Q: The target is superoxide dismutase from Reticulomyxa filosa, possibly a single domain of it.

Target sequence: MYHLTLPEVITHSSVSVEKKNAEYLKLKENKKGVLNLASQIYNYDFFWKCLTPEPKHRDRIPNDLVTSLTTYFGSVEQFKQAFATVATNHFGSGWLVYVRLVWLTWNKKEGKLQLFEGHDAENPLQHELVPLLTIDVWEHAYYLDYKNERAKFIDKFWNFVNWSFVASNLRSTTKGPQKEL

Starting minibinder, 64 residues: MNILEIAHDRIMRRLALQFAETSDSDEKQALVEEFKERHKQVAEQFGNEEMMKISDKYIKLVKQ

Structure prediction before any mutation:
């Protein structure tokens, strides 16, 4: 007895055209859901890569990254303040937990660093922005004390940022626009 | 918990919530594979008792 995967059902020669069309429509509908899930997994994986326990990657910001942050934000500290301000701000309504990430990005079209805020499955790639750094601030709606805890989390975040990873992401964009992700 | 343990717990929790919310078998399978891969990466890179407890908590939910 054979267990056909969904792709095999679509391509298998013993399956009627009508059944192939029905399974294609299911795949298209499920593919949208899978695509949304894949985007969220990408965002979580990216956030994880932005963190490191390794002092050699977290204790120093590479000079080229310092120069870029200074150019577009005025200083590293002004960048951190701008980033933290966006990350601390409350968003949304209701009692539901929702996904919220704040990103540092490179805008290839305008040739500048910019902040981007994403909800749920949103990420910079969907807006032609190159992701450099993200924080997942996880929203638990309408707990007033959560704003203070979020600010404390953000303060701790800076001590664990993988600055080597962030710098490598920026170098990939400035070395060649056609170079990879 | 340190920031890495907090981040790991938050990520795993969200994946577990997505697993509970979806009825699509392809999405559930993708989430199972993501749980397994993340557990493997955490164990290799950051393995300590707390990280493993966090992983085990959420893997248990998606297995049964």
């Amino acid at each position: 007895m054979y267990h056909l995967t969904l792709p095999e059902v679509i391509t298998h020669s013993s399956v009627s055209v009508e059944k192939k069309n029905a399974e294609y429509l299911k795949l298209k509908e499920n593919k949208k859901g899978v695509l949304n899930l894949a985007s969220q997994i990408y965002n979580y994986d990216f956030f994880w890569k932005c963190l490191t326990p390794e002092p050699k990657h977290r204790d120093r910001i590479p000079n080229d990254l310092v120069t870029s942050l200074t150019t577009y934000f005025g200083s590293v500290e002004q960048f951190k303040q701008a980033f933290a301000t966006v990350a601390t701000n409350h968003f949304g309504s209701g009692w539901l937990v929702y996904v919220r990430l704040v990103w540092l990005t490179w805008n290839k079209k305008e040739g500048k660093l910019q902040l981007f805020e994403g909800h749920d499955a949103e990420n910079p790639l969907q807006h032609e922005l190159v992701p450099l750094l993200t924080i997942d601030v996880w929203e638990h709606a309408y707990y007033l004390d959560y704003k203070n805890e979020r600010a404390k989390f953000i303060d701790k975040f800076w001590n664990f940022v993988n600055w080597s990873f962030v710098a490598s992401n920026l170098r990939s964009t400035t070395k060649g626009p056609q170079k990879e992700l | 918990m340190n920031i890495l343990e907090i981040a790991h717990d938050r990520i795993m929790r969200r994946l577990a919530l997505q697993f509970a919310e979806t009825s699509d078998s392809d999405e559930k399978q993708a989430l199972v594979e993501e749980f397994k891969e993340r557990h493997k990466q955490v164990a290799e890179q950051f393995g300590n008792e707390e990280m493993m407890k966090i992983s085990d908590k959420y893997i248990k939910l998606v297995k049964q």

What is the site like?

A: It is mostly helical and rich in aromatics, including the target's Tyr44, Phe47, Trp48, Trp138, Phe153 and Phe160. The binder meets it with helices 1 and 2. All structures and outcomes here are computed predictions, not measurements.

Q: The starting design is our template, the running best against which each round is compared. What does E34D do?

A: Predicted affinity decreases. Glu34, on binder helix 2, rests against target Ile41. Aspartate keeps the charge with a shorter reach, but the variant cannot be placed reliably, so the cause is uncertain.

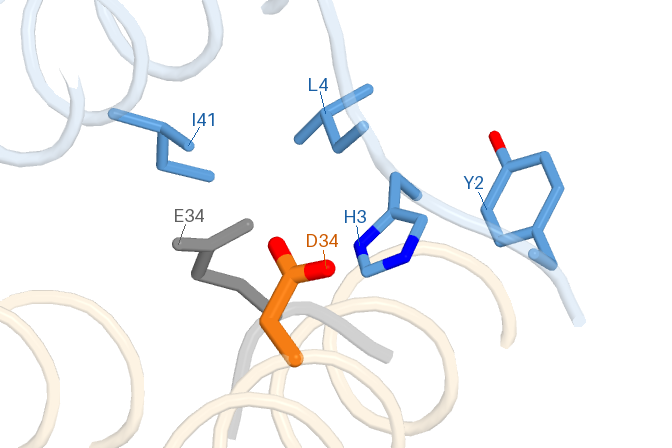
E34D near target Ile41, with the old side chain gray, the new one orange and target residues blue. These views use one predicted model apiece and draw its polar contacts as dashes; the discussion ignores those that don't recur across predictions.

Q: What about L4I+D24E+Q41N+M51V?

A: It ranks far worse, with no dependable pose. Binder Leu4 had nestled against target Leu51, Thr52, Pro53 and Phe160, while the other positions made little or no contact. Isoleucine branches closer to the backbone and may fit poorly there, though no change is isolated.

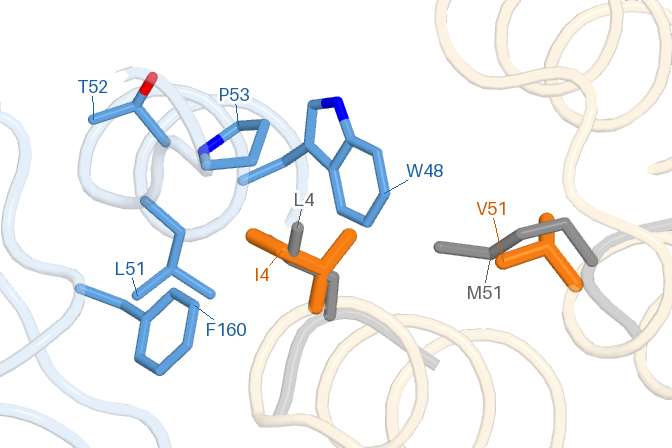
L4I and M51V with target Trp48, Leu51, Pro53 and Phe160.

Q: And L4N+R14I+Q18L+D26V?

A: This is expected to hurt badly, and the binder's placement becomes unclear. On helix 1, hydrophobic Leu4 turns polar, while the replacements for Arg14 and Gln18 cannot form the salt bridge to target Asp136 or the hydrogen bond to target Gln40. Any of these could matter.

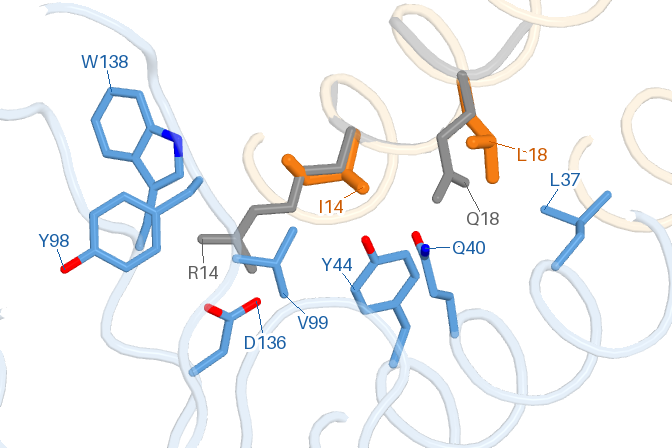
R14I and Q18L laid onto the earlier pose, near target Gln40, Tyr44, Asp136 and Trp138.

Q: How does A7M fare?

A: Predicted affinity decreases sharply. Ala7, on binder helix 1, sits against target Phe47 and Trp48. Methionine may need more room than this template allows, but there is no trustworthy pose to confirm that.

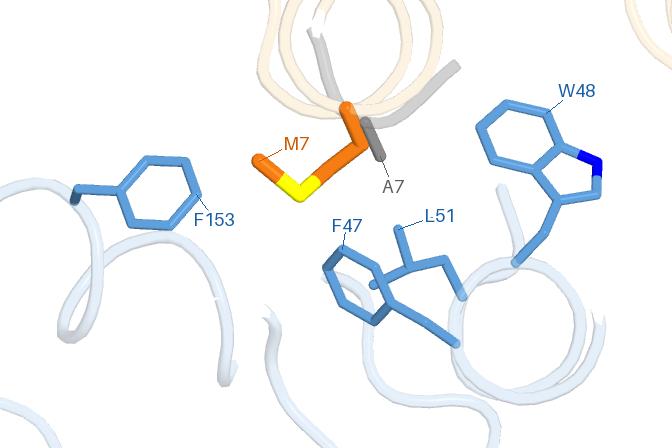
A7M among target Phe47, Trp48, Leu51 and Phe153.

Q: What happens with R38M?

A: It ranks worse. Arg38, on binder helix 2, only grazed target Tyr44, Asp45 and Trp48. The methionine settles against Trp48, as does binder Met51, so added packing is no guarantee of improvement. Perhaps the positive charge suited the nearby Asp45.

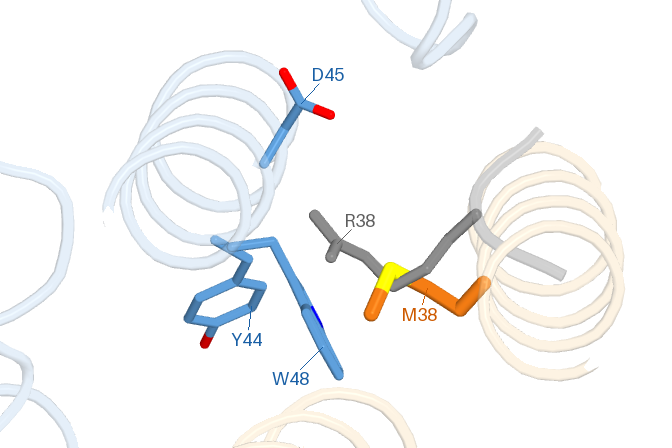
R38M beside target Tyr44, Asp45 and Trp48.

Q: And D26E?

A: It is predicted to be harmless, with no gain, so the template stays. Neither acid holds a steady target contact from this helix 2 position, although binder Ile3 picks up target Phe157.

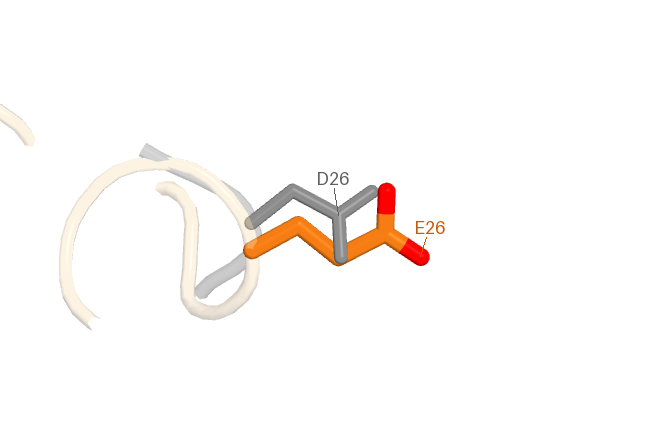
D26E, with the old binder laid onto the new pose and no target residue close enough to draw.

Q: What comes of L4I+A7L+E27L+A30G?

A: The set is predicted to be very harmful and yields no reliable complex. It reshapes binder Leu4 and enlarges Ala7, both against hydrophobic target surface. It also alters binder Glu27, which touched target Leu37, and Ala30, which brushed it. Glycine could loosen helix 2, but the blame cannot be divided.

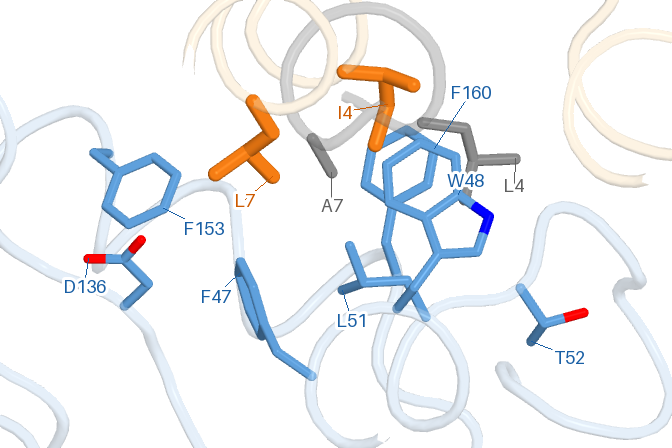
L4I and A7L with target Phe47, Trp48, Leu51 and Phe160.

Q: How about E33D?

A: Predicted affinity is essentially unchanged, and the change is not kept. This helix 2 position has no lasting target contact with either side chain. Binder Ile3 again reaches target Phe157, without evident benefit.

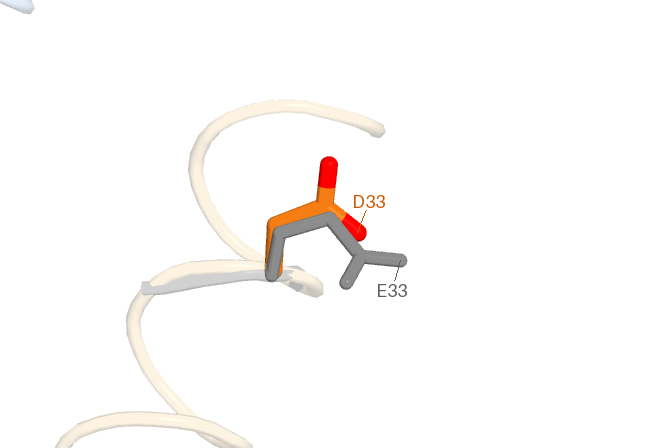
E33D, with no target residue near enough to show.

Q: And L4I+R13V+E27Q+R38D?

A: It ranks far worse, and its pose is unresolved. Binder Leu4 and Glu27 were in contact with the target, and Arg13 skimmed target Trp138. R38D puts an acid near target Asp45, where repulsion is plausible. Every set containing L4I has fared badly, but always with other changes present.

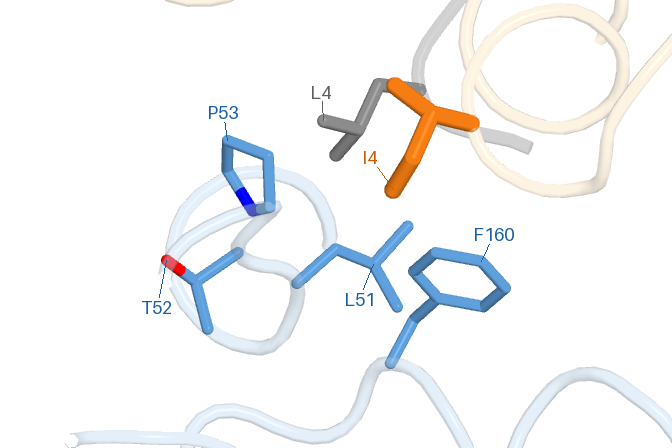
L4I against target Leu51, Thr52, Pro53 and Phe160.

Q: What does R10D+I11V+L15I+Q18R do?

A: Predicted affinity decreases greatly. These all lie on the contact face of binder helix 1: Arg10 lay against target Trp138 and Phe153, Ile11 against Tyr44, Phe47 and Trp48, and Leu15 against Tyr44, while Gln18 bonded to Gln40. Shorter side chains at 10 and 11 may leave those rings uncovered, though no dependable pose shows it.

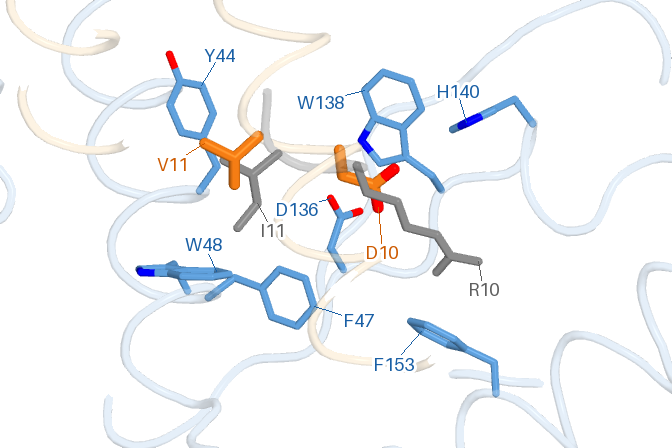
R10D and I11V near target Tyr44, Phe47, Trp48, Trp138 and Phe153.

Q: What about D26V alone?

A: It ranks about the same and is not adopted. Like aspartate, valine makes no steady target contact. That suggests the large loss with L4N+R14I+Q18L+D26V came from the helix 1 changes.

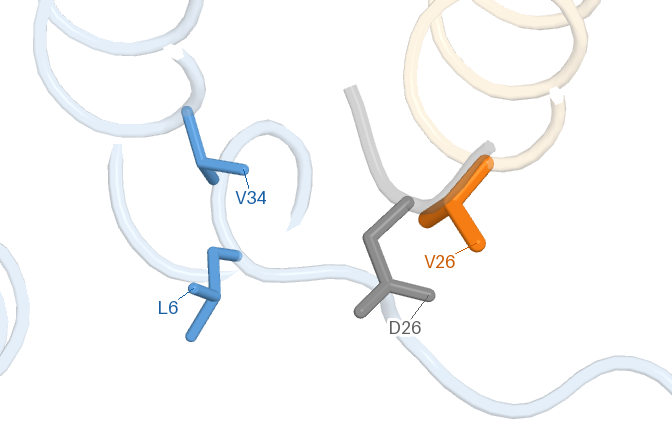
D26V with target Leu6 and Val34.

Q: And I6E+A7S+R14K+E34I?

A: This is expected to hurt. Binder Glu6 keeps target Phe153 and adds a salt bridge to Lys156, Ile34 still meets target Ile41, and binder Arg38 and Met51 gain target Trp48. However, binder Ser7 loses Trp48, and Lys14 loses target Val99 while retaining the Asp136 bridge. Those losses may outweigh the gains.

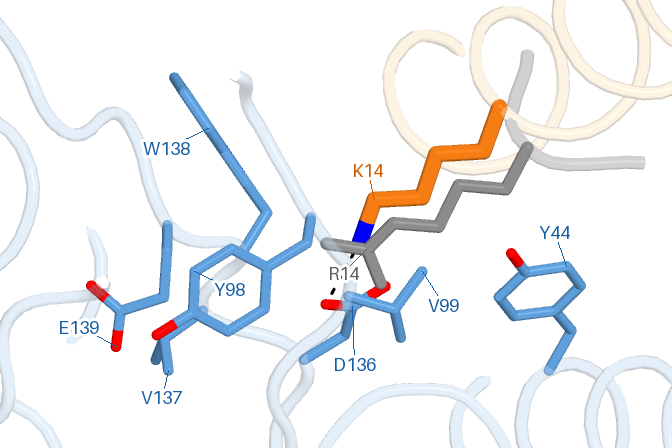
R14K among target Tyr44, Val99, Asp136 and Trp138.

Q: How does I11W turn out?

A: It is predicted to be harmful. Binder Ile11 fits among target Tyr44, Phe47 and Trp48, and the tryptophan variant has no clear placement. An indole may simply be too bulky, however aromatic its neighbours.

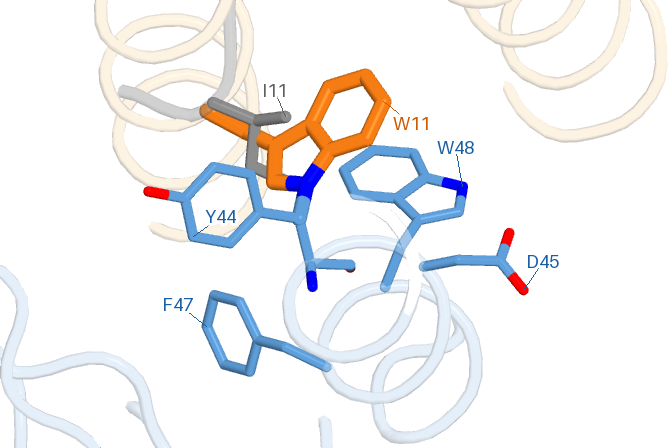
I11W beside target Tyr44, Phe47 and Trp48.

Q: What about R13K+L31R+E34L+F46H?

A: It ranks worse, with an uncertain pose. On binder helix 2, Leu31 touched target Leu37, Glu34 touched Ile41, and Phe46 covered Trp48 and Pro53. More polar residues at 31 and 46 probably suit those hydrophobic partners less well, but neither is tested alone.

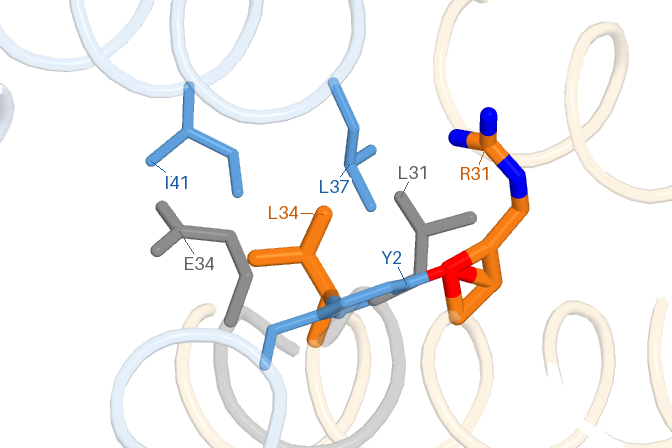
E34L and L31R near target Leu37 and Ile41.

Q: And A30I?

A: Predicted affinity increases greatly, and this becomes the template. Where alanine scarcely reached target Leu37, isoleucine presses against it, plausibly anchoring this end of helix 2 by burying hydrophobic surface. Elsewhere, binder Leu4 gains contact with target Trp48 and binder Gln45 hydrogen-bonds to that residue, while Ile11 loses target Phe47.

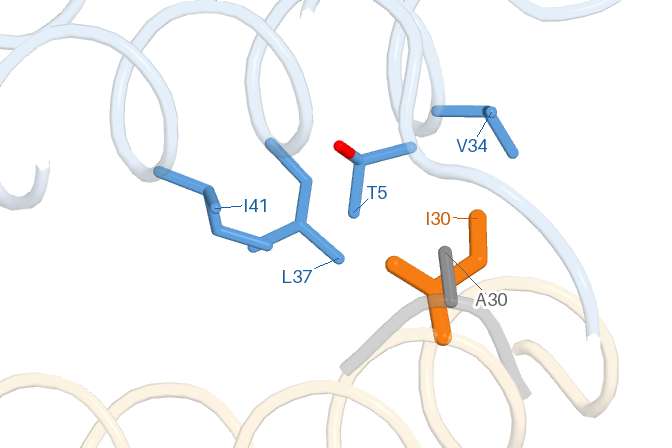
A30I with target Val34, Leu37 and Ile41.

Q: On that template, what does A7M+S25P+E34D+F35L do?

A: It is expected to help, and the whole set is carried forward. Binder Met7 keeps alanine's contacts with target Phe47 and Trp48 and extends to Leu51 and Phe153. Binder Asp34 still meets target Ile41, while Pro25 and Leu35 make no steady contact.

Elsewhere in the binder, Ile11 regains target Phe47, Arg38 leans on target Asp45, and Gln41 bonds to that residue's backbone. Leu4 gives up target Trp48, Leu51 and Pro53. A7M and E34D each ranked worse alone on the starting design, so Ile30 or the accompanying changes may let them fit. No single change can take the credit.

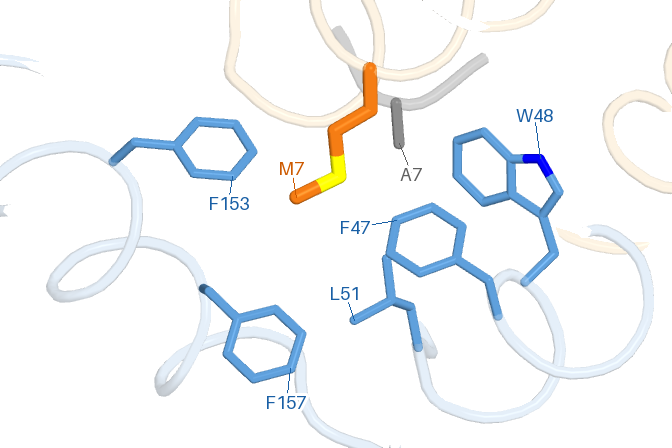
A7M among target Phe47, Trp48, Leu51, Phe153 and Phe157.

Q: What happens with K36E?

A: Predicted affinity decreases, so lysine stays. Neither residue steadily touches the target from this helix 2 position, yet the pose shifts. Binder Met7 loses target Phe153, and Ile11 loses target Phe47 and Trp48. Gains by binder Ile3 on target Phe157, and Leu4 on target Leu51 and Pro53, apparently fail to compensate. The contacts do not explain why reversing this charge moves the binder.

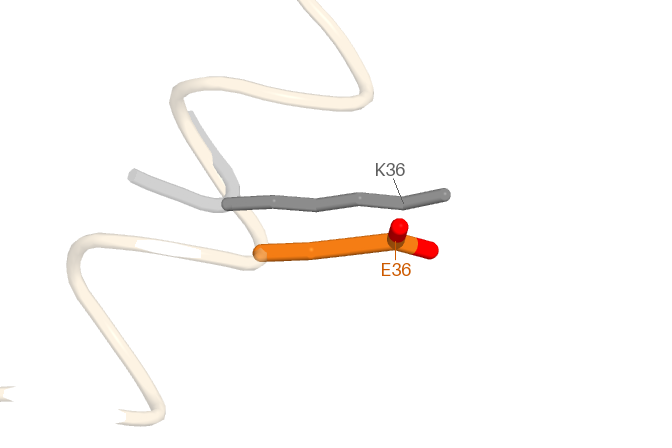
K36E, with no target residue close enough to draw.

Q: Which design is best overall?

A: The one carrying A7M+S25P+A30I+E34D+F35L. It ranks far better than the start, and its interface is predicted with confidence.

Its sequence: MNILEIMHDRIMRRLALQFAETSDPDEKQILVEDLKERHKQVAEQFGNEEMMKISDKYIKLVKQ

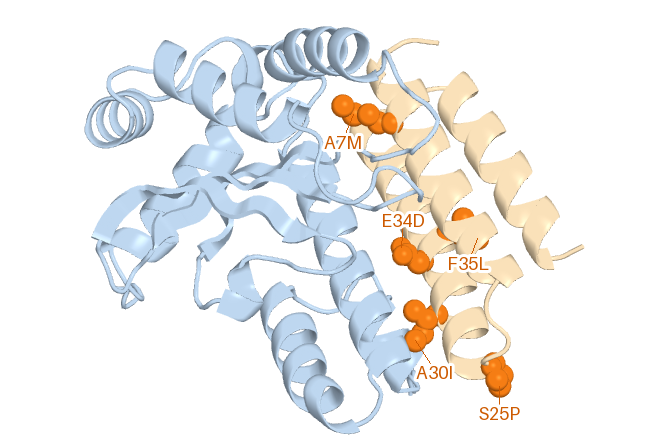
The final complex, with the target pale blue, the binder pale orange and side chains that differ from the start as orange spheres.

Q: What does this target want from a binder?

A: The predictions favor a first helix that covers the target's aromatics with well-sized hydrophobic side chains. Binder Ile3 and Leu4 meet target Phe160, Met7 and Ile11 meet Phe47 and Trp48, and Leu15 meets Tyr44. Long side chains complete that face, with binder Arg10 and Arg14 along target Trp138, and Gln18 hydrogen-bonding to target Gln40.

On helix 2, the clearest predicted gain is a larger hydrophobe at position 30, where isoleucine ends up against target Val34 and Leu37, with binder Leu31 also on Leu37. Binder Gln41, Val42, Gln45 and Phe46 gather around target Trp48. Polar partners suit the charged spots: binder Arg38 and Gln41 meet target Asp45, and Asp24 and Asp26 bridge to target Lys31, although position 26 tolerated substitution in the starting design.

The predictions argue against tryptophan at 11, methionine at 38, glutamate at 36, and reworking several helix 1 contacts at once. Methionine at 7 and aspartate at 34 depend on context, and are favored only as part of the combination built on Ile30.